The surface this minibinder covers has two parts: a largely hydrophobic helix at the start of the target chain, and a neighboring patch built from strands, a loop and another helix. The target is a DUF192 domain-containing protein from Gammaproteobacteria.

Target sequence: MRLQSYARNLRLALALCMLVIPSTSNLVGQLASPLYERPQQALRIHTTDGSIVHLKTVIVSNREDMRRGLMHVTHLPLNMTMLFVYERPRPASMWMKNTLISLDMWWIDTNFTVQHIAHQTKPLSLDPIGLDEPVRAVLEINAGLSRMLGVSKGAKVELVR

Starting binder: PPDISWLYPFLLDDDNAIFLEAAYIISQLITEYIDEANISDMEKWLKLIEEIVKNSKERGFKNLHKLMKEARKALRGMIKEKKSQ

A model of the two together, with the target as the first chain:
Amino acid sequence: MRLQSYARNLRLALALCMLVIPSTSNLVGQLASPLYERPQQALRIHTTDGSIVHLKTVIVSNREDMRRGLMHVTHLPLNMTMLFVYERPRPASMWMKNTLISLDMWWIDTNFTVQHIAHQTKPLSLDPIGLDEPVRAVLEINAGLSRMLGVSKGAKVELVR
Amino acid sequence: PPDISWLYPFLLDDDNAIFLEAAYIISQLITEYIDEANISDMEKWLKLIEEIVKNSKERGFKNLHKLMKEARKALRGMIKEKKSQ
């Protein structure tokens, strides 16, 4: 009885909190990017120090979606990422063409282990960023978050179904 | 439920937009997982809510501050009830 009443009150208070906070995933972000129109999946990142970070991702695997990526996006929610998944492992070269926000990028090998992180990429840069070694995926996240979250080479990426 | 303690540093960011986004995401995730939470989960959530209460007051977000105090009260009640079982 009391536990259910507290849970209901907590739910109501938090719903009202979300109502009074201006949405940072606002209409501008929705109008400028298909990111918010796609199914999102949960990620667990197992850091080398034993922490677990919980993120969400949009998986892109076809050529047109990979080209578009986060182009024209003006805001990426703090817990949102984009995961570029290759059908077969291959070298991945990324760039910031038409990309308006700074990002961190993770190169992820066939064991879903982070091999390399490019930090704080420069918006609009056409300079290619990549590794010569084959990778299974590349993950894009808000710039600076990799260090803040304690994610470095050796971290394990788990796609939660 | 997932461990959302990694959001704590964002509550300390000087940028109000980052603070507000973190508070929003924390609220959303607690709401999503409230029925599955044990005492340990709730105590981690309480630490986050305590920081939002403090920071929302210091930053002048009066409505958020008031509502987050209500959330804190409710969560403290849940923890107390679970501990008495």
């Amino acid at each position: 009885m009391r536990l259910q009443s507290y849970a209901r009150n907590l739910r109501l208070a938090l719903a009202l909190c979300m109502l009074v906070i201006p949405s940072t995933s606002n209409l501008v972000g929705q109008l400028a990017s298909p990111l918010y129109e796609r199914p999102q999946q949960a990620l667990r990142i197992h850091t080398t120090d034993g922490s677990i970070v919980h993120l969400k991702t949009v998986i892109v695997s076809n050529r047109e979606d990979m080209r578009r990526g986060l182009m024209h996006v003006t805001h990426l929610p703090l817990n949102m990422t984009m995961l570029f998944v290759y059908e077969r492992p291959r070298p991945a070269s990324m760039w910031m063409k038409n990309t308006l926000i700074s990002l961190d990028m993770w190169w992820i090998d066939t064991n879903f282990t982070v091999q390399h992180i490019a930090h704080q990429t420069k918006p609009l840069s056409l300079d290619p960023i990549g590794l010569d070694e084959p990778v299974r995926a590349v993950l894009e996240i808000n710039a600076g978050l990799s260090r803040m979250l304690g994610v470095s080479k050796g971290a394990k990426v788990e796609l939660v179904r | 439920p997932p461990d959302i303690s990694w959001l704590y540093p964002f509550l300390l960011d000087d940028d109000n937009a980052i603070f507000l986004e973190a508070a929003y995401i924390i609220s959303q995730l607690i709401t999503e997982y409230i029925d599955e939470a044990n005492i340990s989960d709730m105590e981690k959530w309480l630490k986050l809510i305590e920081e939002i209460v403090k920071n929302s007051k210091e930053r002048g977000f009066k409505n958020l501050h008031k509502l987050m105090k209500e959330a804190r009260k409710a969560l403290r009640g849940m923890i107390k009830e679970k501990k008495s079982q």

All structures and shifts in binding here come from computation, not experiment. Each candidate alters the parent sequence, meaning the best binder so far, and is compared with it. Only improvements are carried forward.

Binder Thr31, in the second helix, grazes target Leu14 and Met18. Does changing threonine 31 to leucine cost us any binding?

Prediction: No, binding holds. Leucine rests against target Arg11, Leu14 and Ala15, but the added contact brings no clear gain, and the parent sequence stays.

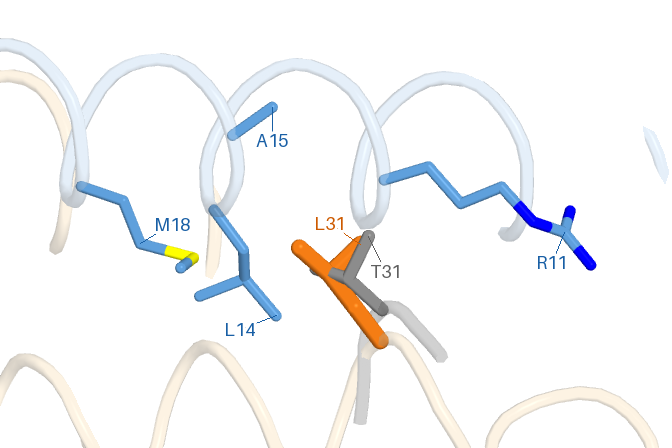
Threonine 31 (old side chain, gray) to leucine (new, orange), with target Arg11, Leu14, Ala15 and Met18 (blue). In every panel, a dashed line is a polar contact in that particular model; some don't hold up in repeat predictions, and the text doesn't count them.

Binder Ile34 touches target Ala7, Leu10 and Arg11; binder Leu67 meets target Leu16, Cys17 and Val20; binder Ala71 meets target Leu14. Do we gain affinity by changing isoleucine 34 to phenylalanine, leucine 67 to aspartate and alanine 71 to methionine?

Prediction: No, affinity falls sharply, and no reliable bound arrangement emerges. Crowding by the larger side chains or burial of the new charge could be responsible, but their effects cannot be separated.

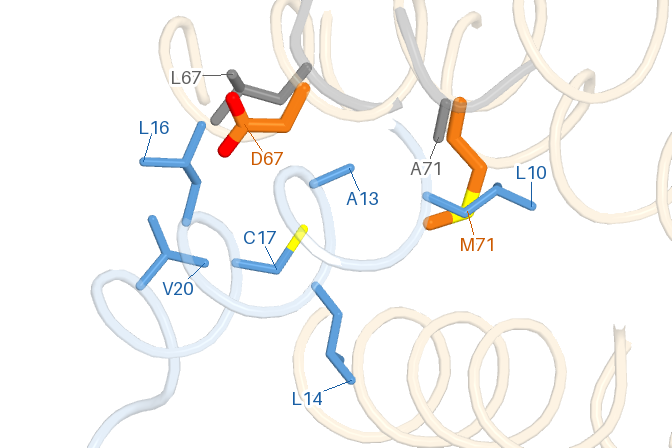
Leucine 67 to aspartate and alanine 71 to methionine, near target Leu14, Leu16, Cys17 and Val20.

How does changing only alanine 71 to glutamine, where the binder's fourth helix meets target Leu14, alter binding?

Prediction: It erodes binding severely, leaving the binder's placement uncertain. Alanine probably occupies a tight, nonpolar space that cannot accommodate a long polar side chain.

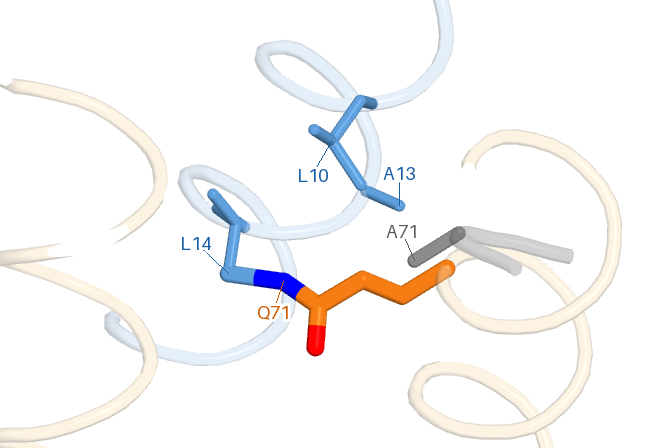
Alanine 71 to glutamine, with target Leu10, Ala13 and Leu14.

Binder Met78 lies against target Leu3, Tyr6, Ala7 and Leu10. How would you describe the impact of changing methionine 78 to proline?

Prediction: Strongly negative, most likely. Proline reaches only target Leu3 and Tyr6, and binder Glu81 and Lys82 lose their hold on target Leu3. Lacking a backbone amide hydrogen, proline probably distorts the fourth helix as well as shortening the side chain.

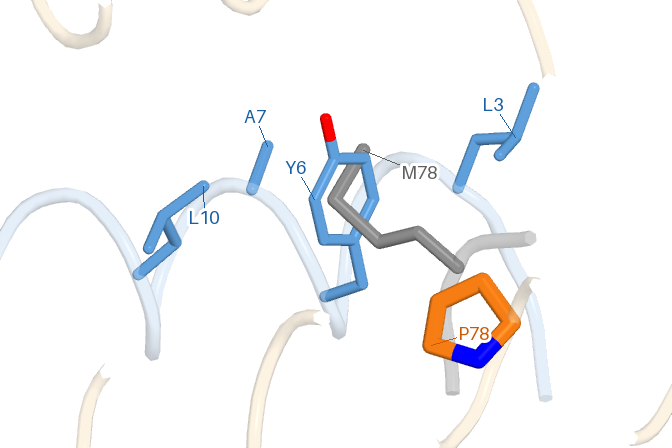
Methionine 78 to proline, with target Leu3, Tyr6, Ala7 and Leu10.

Binder Ser27 contacts target Leu14 and Met18, which binder Thr31 only brushes, and binder Gly77 skims target Tyr6. Is there a binding cost to changing serine 27 to phenylalanine, threonine 31 to leucine and glycine 77 to lysine?

Prediction: No, binding improves, and this candidate becomes the parent sequence. Phe27 spans target Leu14, Cys17, Met18 and Ile21, Leu31 meets target Arg11 and Leu14, and Lys77 leans on target Tyr6. The ring plausibly covers the nonpolar helix better, and lysine suits a helix more than glycine does. Leucine alone is neutral, but the credit here stays with the group.

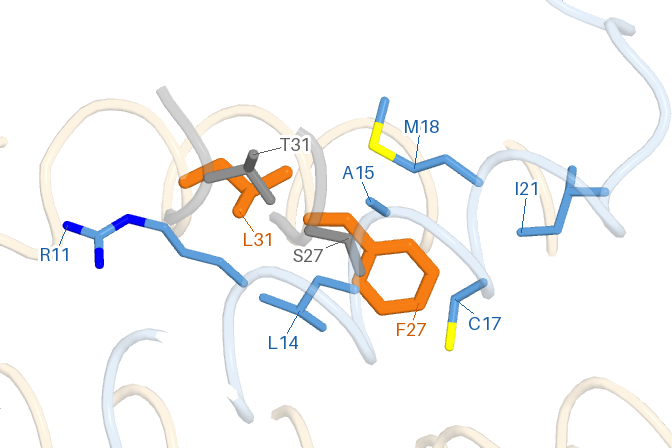
Serine 27 to phenylalanine and threonine 31 to leucine, with target Arg11, Leu14, Cys17, Met18 and Ile21.

Binder Leu67 sits against target Leu16, Cys17 and Val20. Is leucine 67 to glutamate a gain-of-affinity change?

Prediction: Yes, affinity improves, and the change is kept. Glutamate still touches target Leu16 and Cys17 but leaves Val20. No new salt bridge explains the gain; perhaps its carbon stem packs while its charge reaches water, which would be harder for the shorter aspartate.

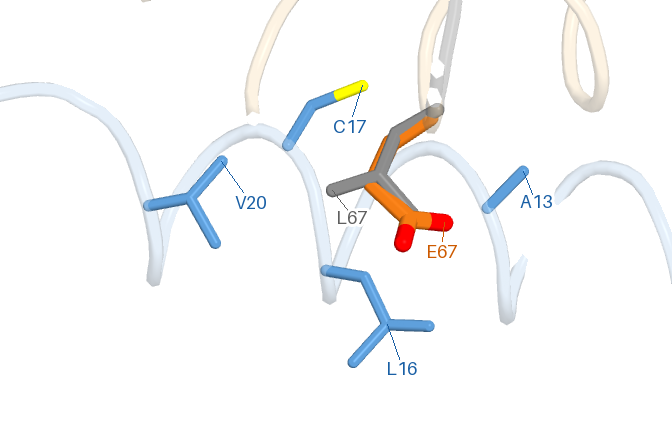
Leucine 67 to glutamate, with target Ala13, Leu16, Cys17 and Val20.

Binder Ala74 faces target Asn9 and Leu10. Briefly, what does changing alanine 74 to serine do to binding?

Prediction: It leaves binding about as is, so alanine stays. Serine keeps the same partners, probably because it is nearly as small.

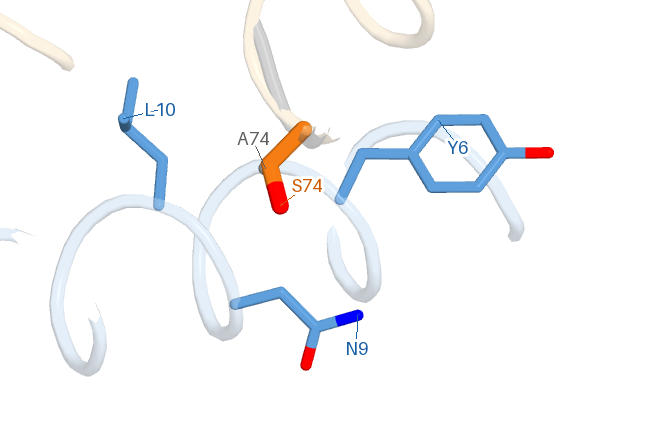
Alanine 74 to serine, with target Tyr6, Asn9 and Leu10.

Binder Phe10 nestles among target Leu78, Leu145 and Met148; binder Leu29 touches target His54; binder Leu64 touches target Cys17 and Val20. What impact would you expect from changing phenylalanine 10 to tyrosine, leucine 29 to isoleucine and leucine 64 to alanine?

Prediction: Very negative, most likely. Tyr10 lies against the target's Leu31 instead, Ile29 finds no lasting partner, and Ala64 hardly reaches the target. Binder Asp3 also loses a backbone hydrogen bond to target Ile52. A hydroxyl may be unwelcome in the nonpolar cluster, though any of these changes could contribute.

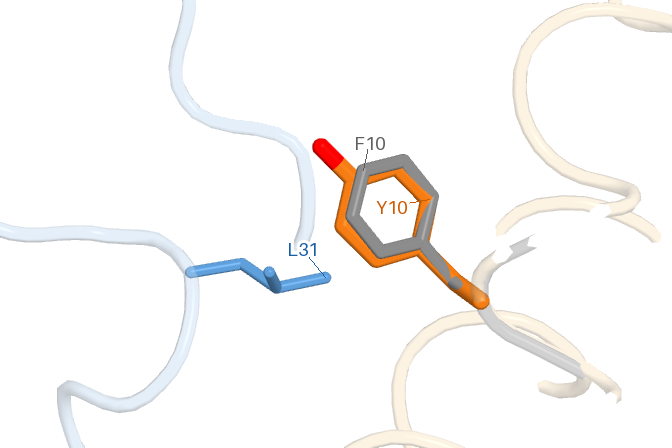
Phenylalanine 10 to tyrosine, with target Leu31 and the parent binder overlaid on the candidate's pose.

Binder Pro2, in the opening loop, lies along a target strand at Ile52, Val53 and His54. Does changing proline 2 to isoleucine cost us anything?

Prediction: No, it gains binding and enters the parent sequence. Isoleucine touches only target Ile52, while binder Tyr33 gains a hydrogen bond to target Arg44. The binder may settle more favorably against the strands, even though this residue touches less.

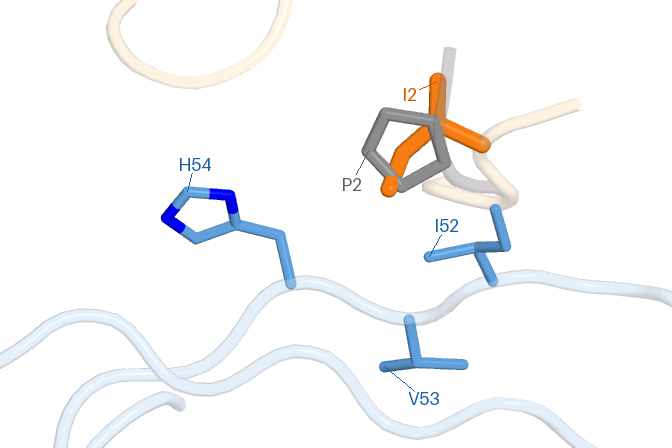
Proline 2 to isoleucine, with target Ile52, Val53 and His54.

Binder Glu21 rests on target Pro77 and Leu78, hydrogen bonding to target His75 and the Leu78 backbone. Does changing glutamate 21 to aspartate raise affinity?

Prediction: No, it greatly reduces affinity. Aspartate merely brushes target Thr24 and His75. The charge is the same, so the likely problem is reach: a side chain one carbon shorter misses the hydrogen bonds.

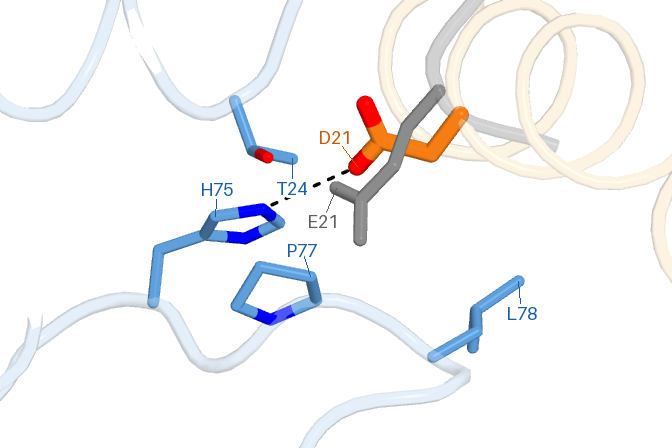
Glutamate 21 to aspartate, with target Thr24, His75, Pro77 and Leu78.

Binder Ile2 now contacts target Ile52. In short, how does changing isoleucine 2 to leucine affect binding?

Prediction: It erodes binding. Leucine moves over to target His54, and the hydrogen bond from binder Tyr33 to target Arg44 disappears. Side-chain shape seems to matter here, beyond hydrophobicity.

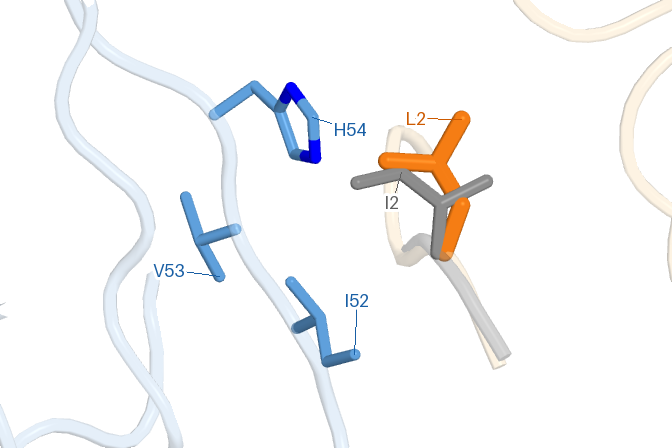
Isoleucine 2 to leucine, with target Ile52, Val53 and His54.

Binder Gln28 makes glancing contact with target Met18 and Lys56. How would you rate the effect of changing glutamine 28 to tyrosine?

Prediction: Strongly negative, most likely. Tyrosine lies against target Lys56, but binder Leu31 leaves target Met18 and binder Tyr33 loses its bond to target Arg44. The bulky ring may nudge the second helix out of position.

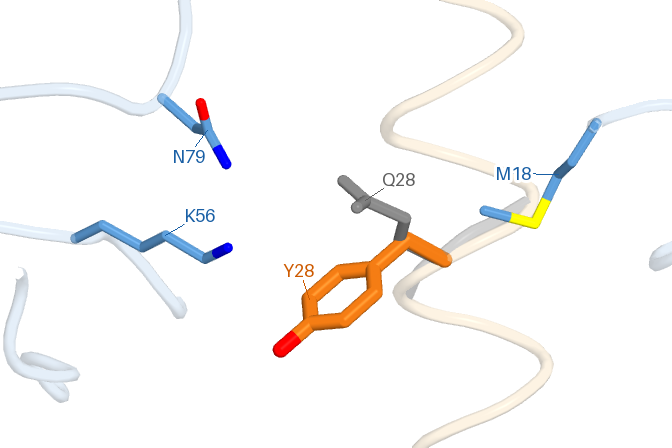
Glutamine 28 to tyrosine, with target Met18, Lys56 and Asn79.

Binder Glu70 scarcely reaches target Ala13. Do we give up any binding by changing glutamate 70 to glutamine?

Prediction: Yes, binding weakens. Glutamine sits just as lightly on target Ala13, so local contacts offer no explanation. Losses elsewhere, including binder Tyr33's bond to target Arg44, suggest an indirect effect.

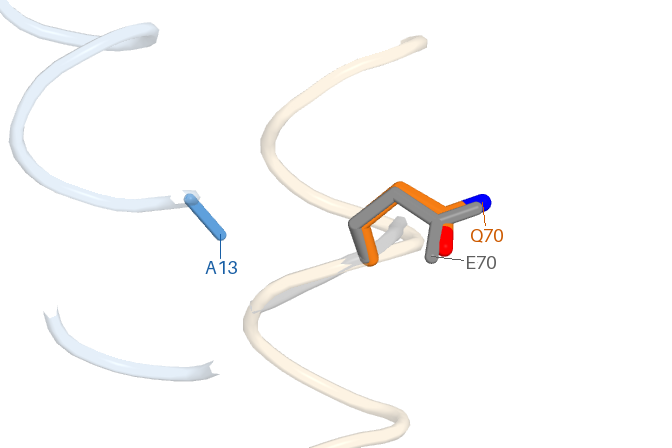
Glutamate 70 to glutamine, with target Ala13.

Binder Leu64 covers target Cys17, Val20 and Ile21. Is leucine 64 to valine a gain-of-affinity change?

Prediction: No, affinity is essentially unchanged, and leucine stays. Valine retains only target Ile21, suggesting that a smaller hydrophobic residue can suffice here.

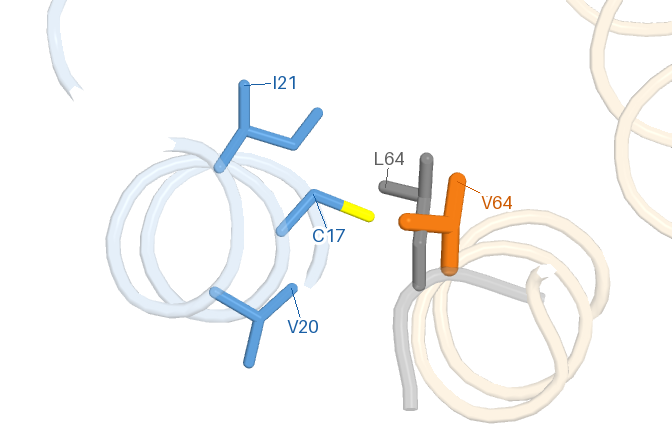
Leucine 64 to valine, with target Cys17, Val20 and Ile21.

Binder Glu21 holds the target loop at His75, Pro77 and Leu78; binder Ala23 has no consistent target partner; binder Leu75 touches target Leu10. What happens to binding when we change glutamate 21 to aspartate, alanine 23 to aspartate and leucine 75 to valine?

Prediction: Binding erodes badly, with no dependable complex to inspect. Asp21 is already very damaging alone and could account for this, leaving the other changes' effects unknown.

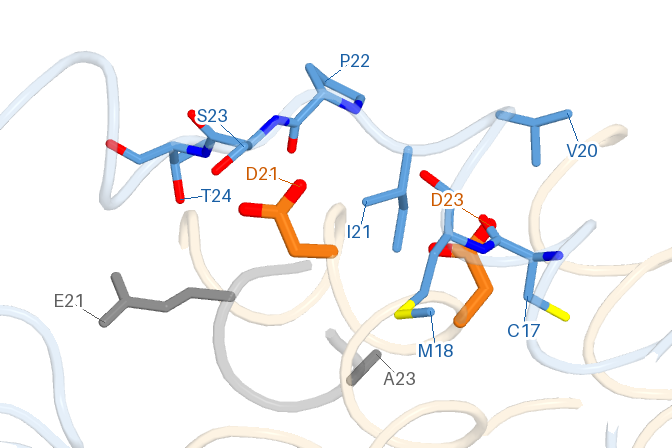
Glutamate 21 to aspartate and alanine 23 to aspartate, overlaid on the parent's pose near target Met18, Ile21, Pro22 and Thr24.

How would you describe the impact of changing just leucine 75 to phenylalanine, where the binder meets target Leu10?

Prediction: Heavily negative, most likely. Despite its size, the ring hardly contacts target Leu10, and distant contacts go too, including binder Ile2 with target Ile52. It probably fits poorly and shifts the binder.

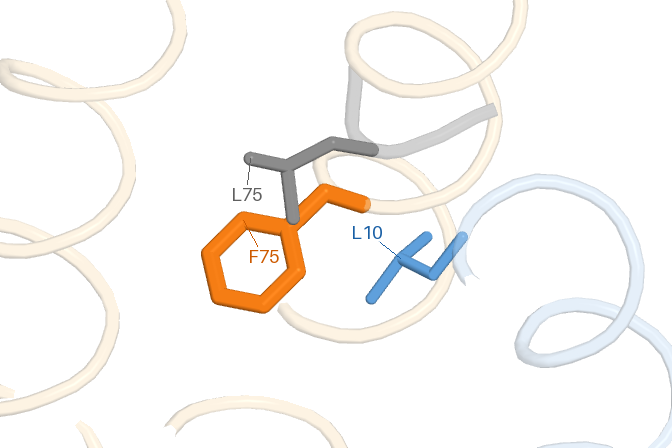
Leucine 75 to phenylalanine, with target Leu10.

Binder Phe10, in the first helix, still sits among target Leu78, Leu145 and Met148. Does changing phenylalanine 10 to isoleucine cost us binding?

Prediction: Yes, a great deal. Isoleucine reaches only target Met148, binder Trp6 loses target Leu78, and the binder's opening loop releases target Ile52. Phenylalanine's broad ring appears necessary to span this cluster.

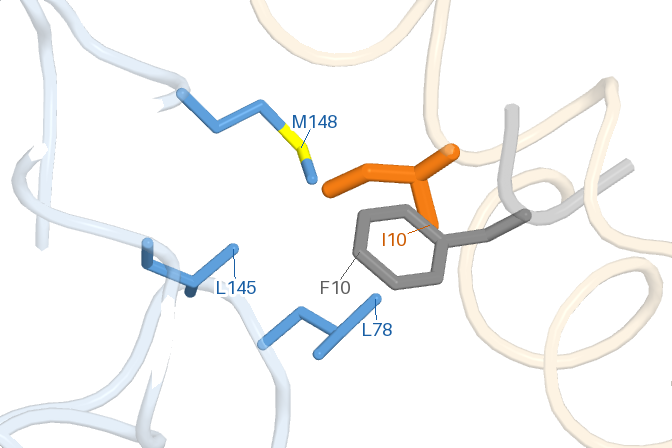
Phenylalanine 10 to isoleucine, with target Leu78, Leu145 and Met148.

Binder Leu31 contacts target Arg11, Leu14 and Met18. Do we gain affinity by changing leucine 31 to isoleucine?

Prediction: No, affinity stays about level, and leucine remains. Isoleucine keeps target Arg11 and Leu14 but not Met18, so that contact seems dispensable.

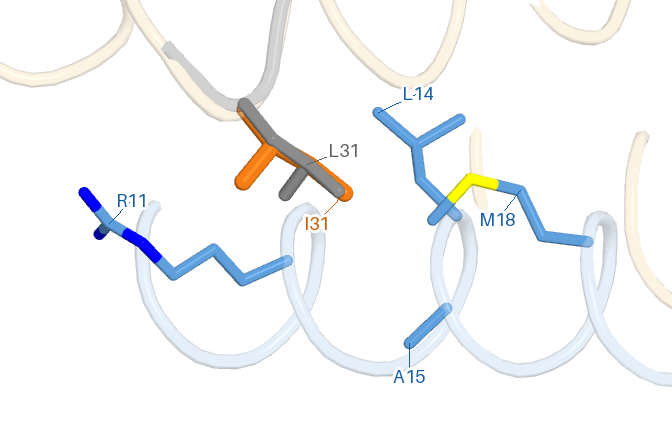
Leucine 31 to isoleucine, with target Arg11, Leu14, Ala15 and Met18.

The best design combines proline 2 to isoleucine, serine 27 to phenylalanine, threonine 31 to leucine, leucine 67 to glutamate and glycine 77 to lysine. It is predicted to bind far better than the starting binder, through a confidently modelled interface.

Final binder: PIDISWLYPFLLDDDNAIFLEAAYIIFQLILEYIDEANISDMEKWLKLIEEIVKNSKERGFKNLHKEMKEARKALRKMIKEKKSQ

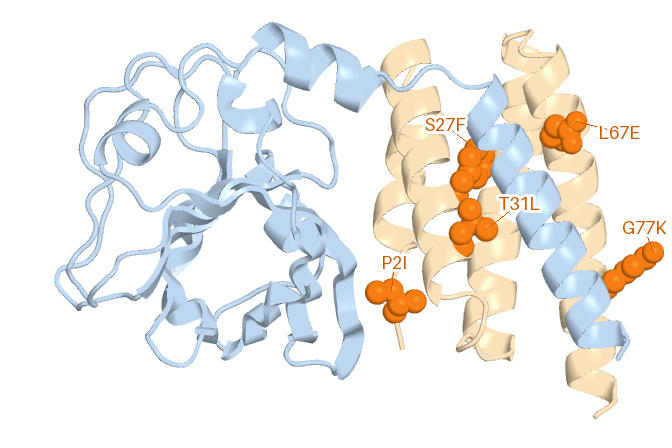
The final complex, with the target pale blue, the binder pale orange and side chains that differ from the start as orange spheres.

Along the target's opening helix, the predictions favor closely fitted nonpolar packing. On the binder, that means Phe27 (introduced together with Leu31 and Lys77), a small residue at 71, leucine at 75 and methionine at 78. Binder positions 31, 64 and 74 accept modest substitutions, while 67 prefers glutamate to leucine despite its nonpolar neighbors.

On the adjoining patch, they favor binder Phe10 beside Trp6 against target Leu78 and Leu145, a glutamate at 21 long enough to hydrogen bond with the target loop, and isoleucine at 2 against target Ile52. They argue against shortening binder Glu21, giving up the ring at 10, placing aromatic bulk at 28 or 75, lengthening Ala71, neutralizing Glu70 or putting proline into the helix at 78.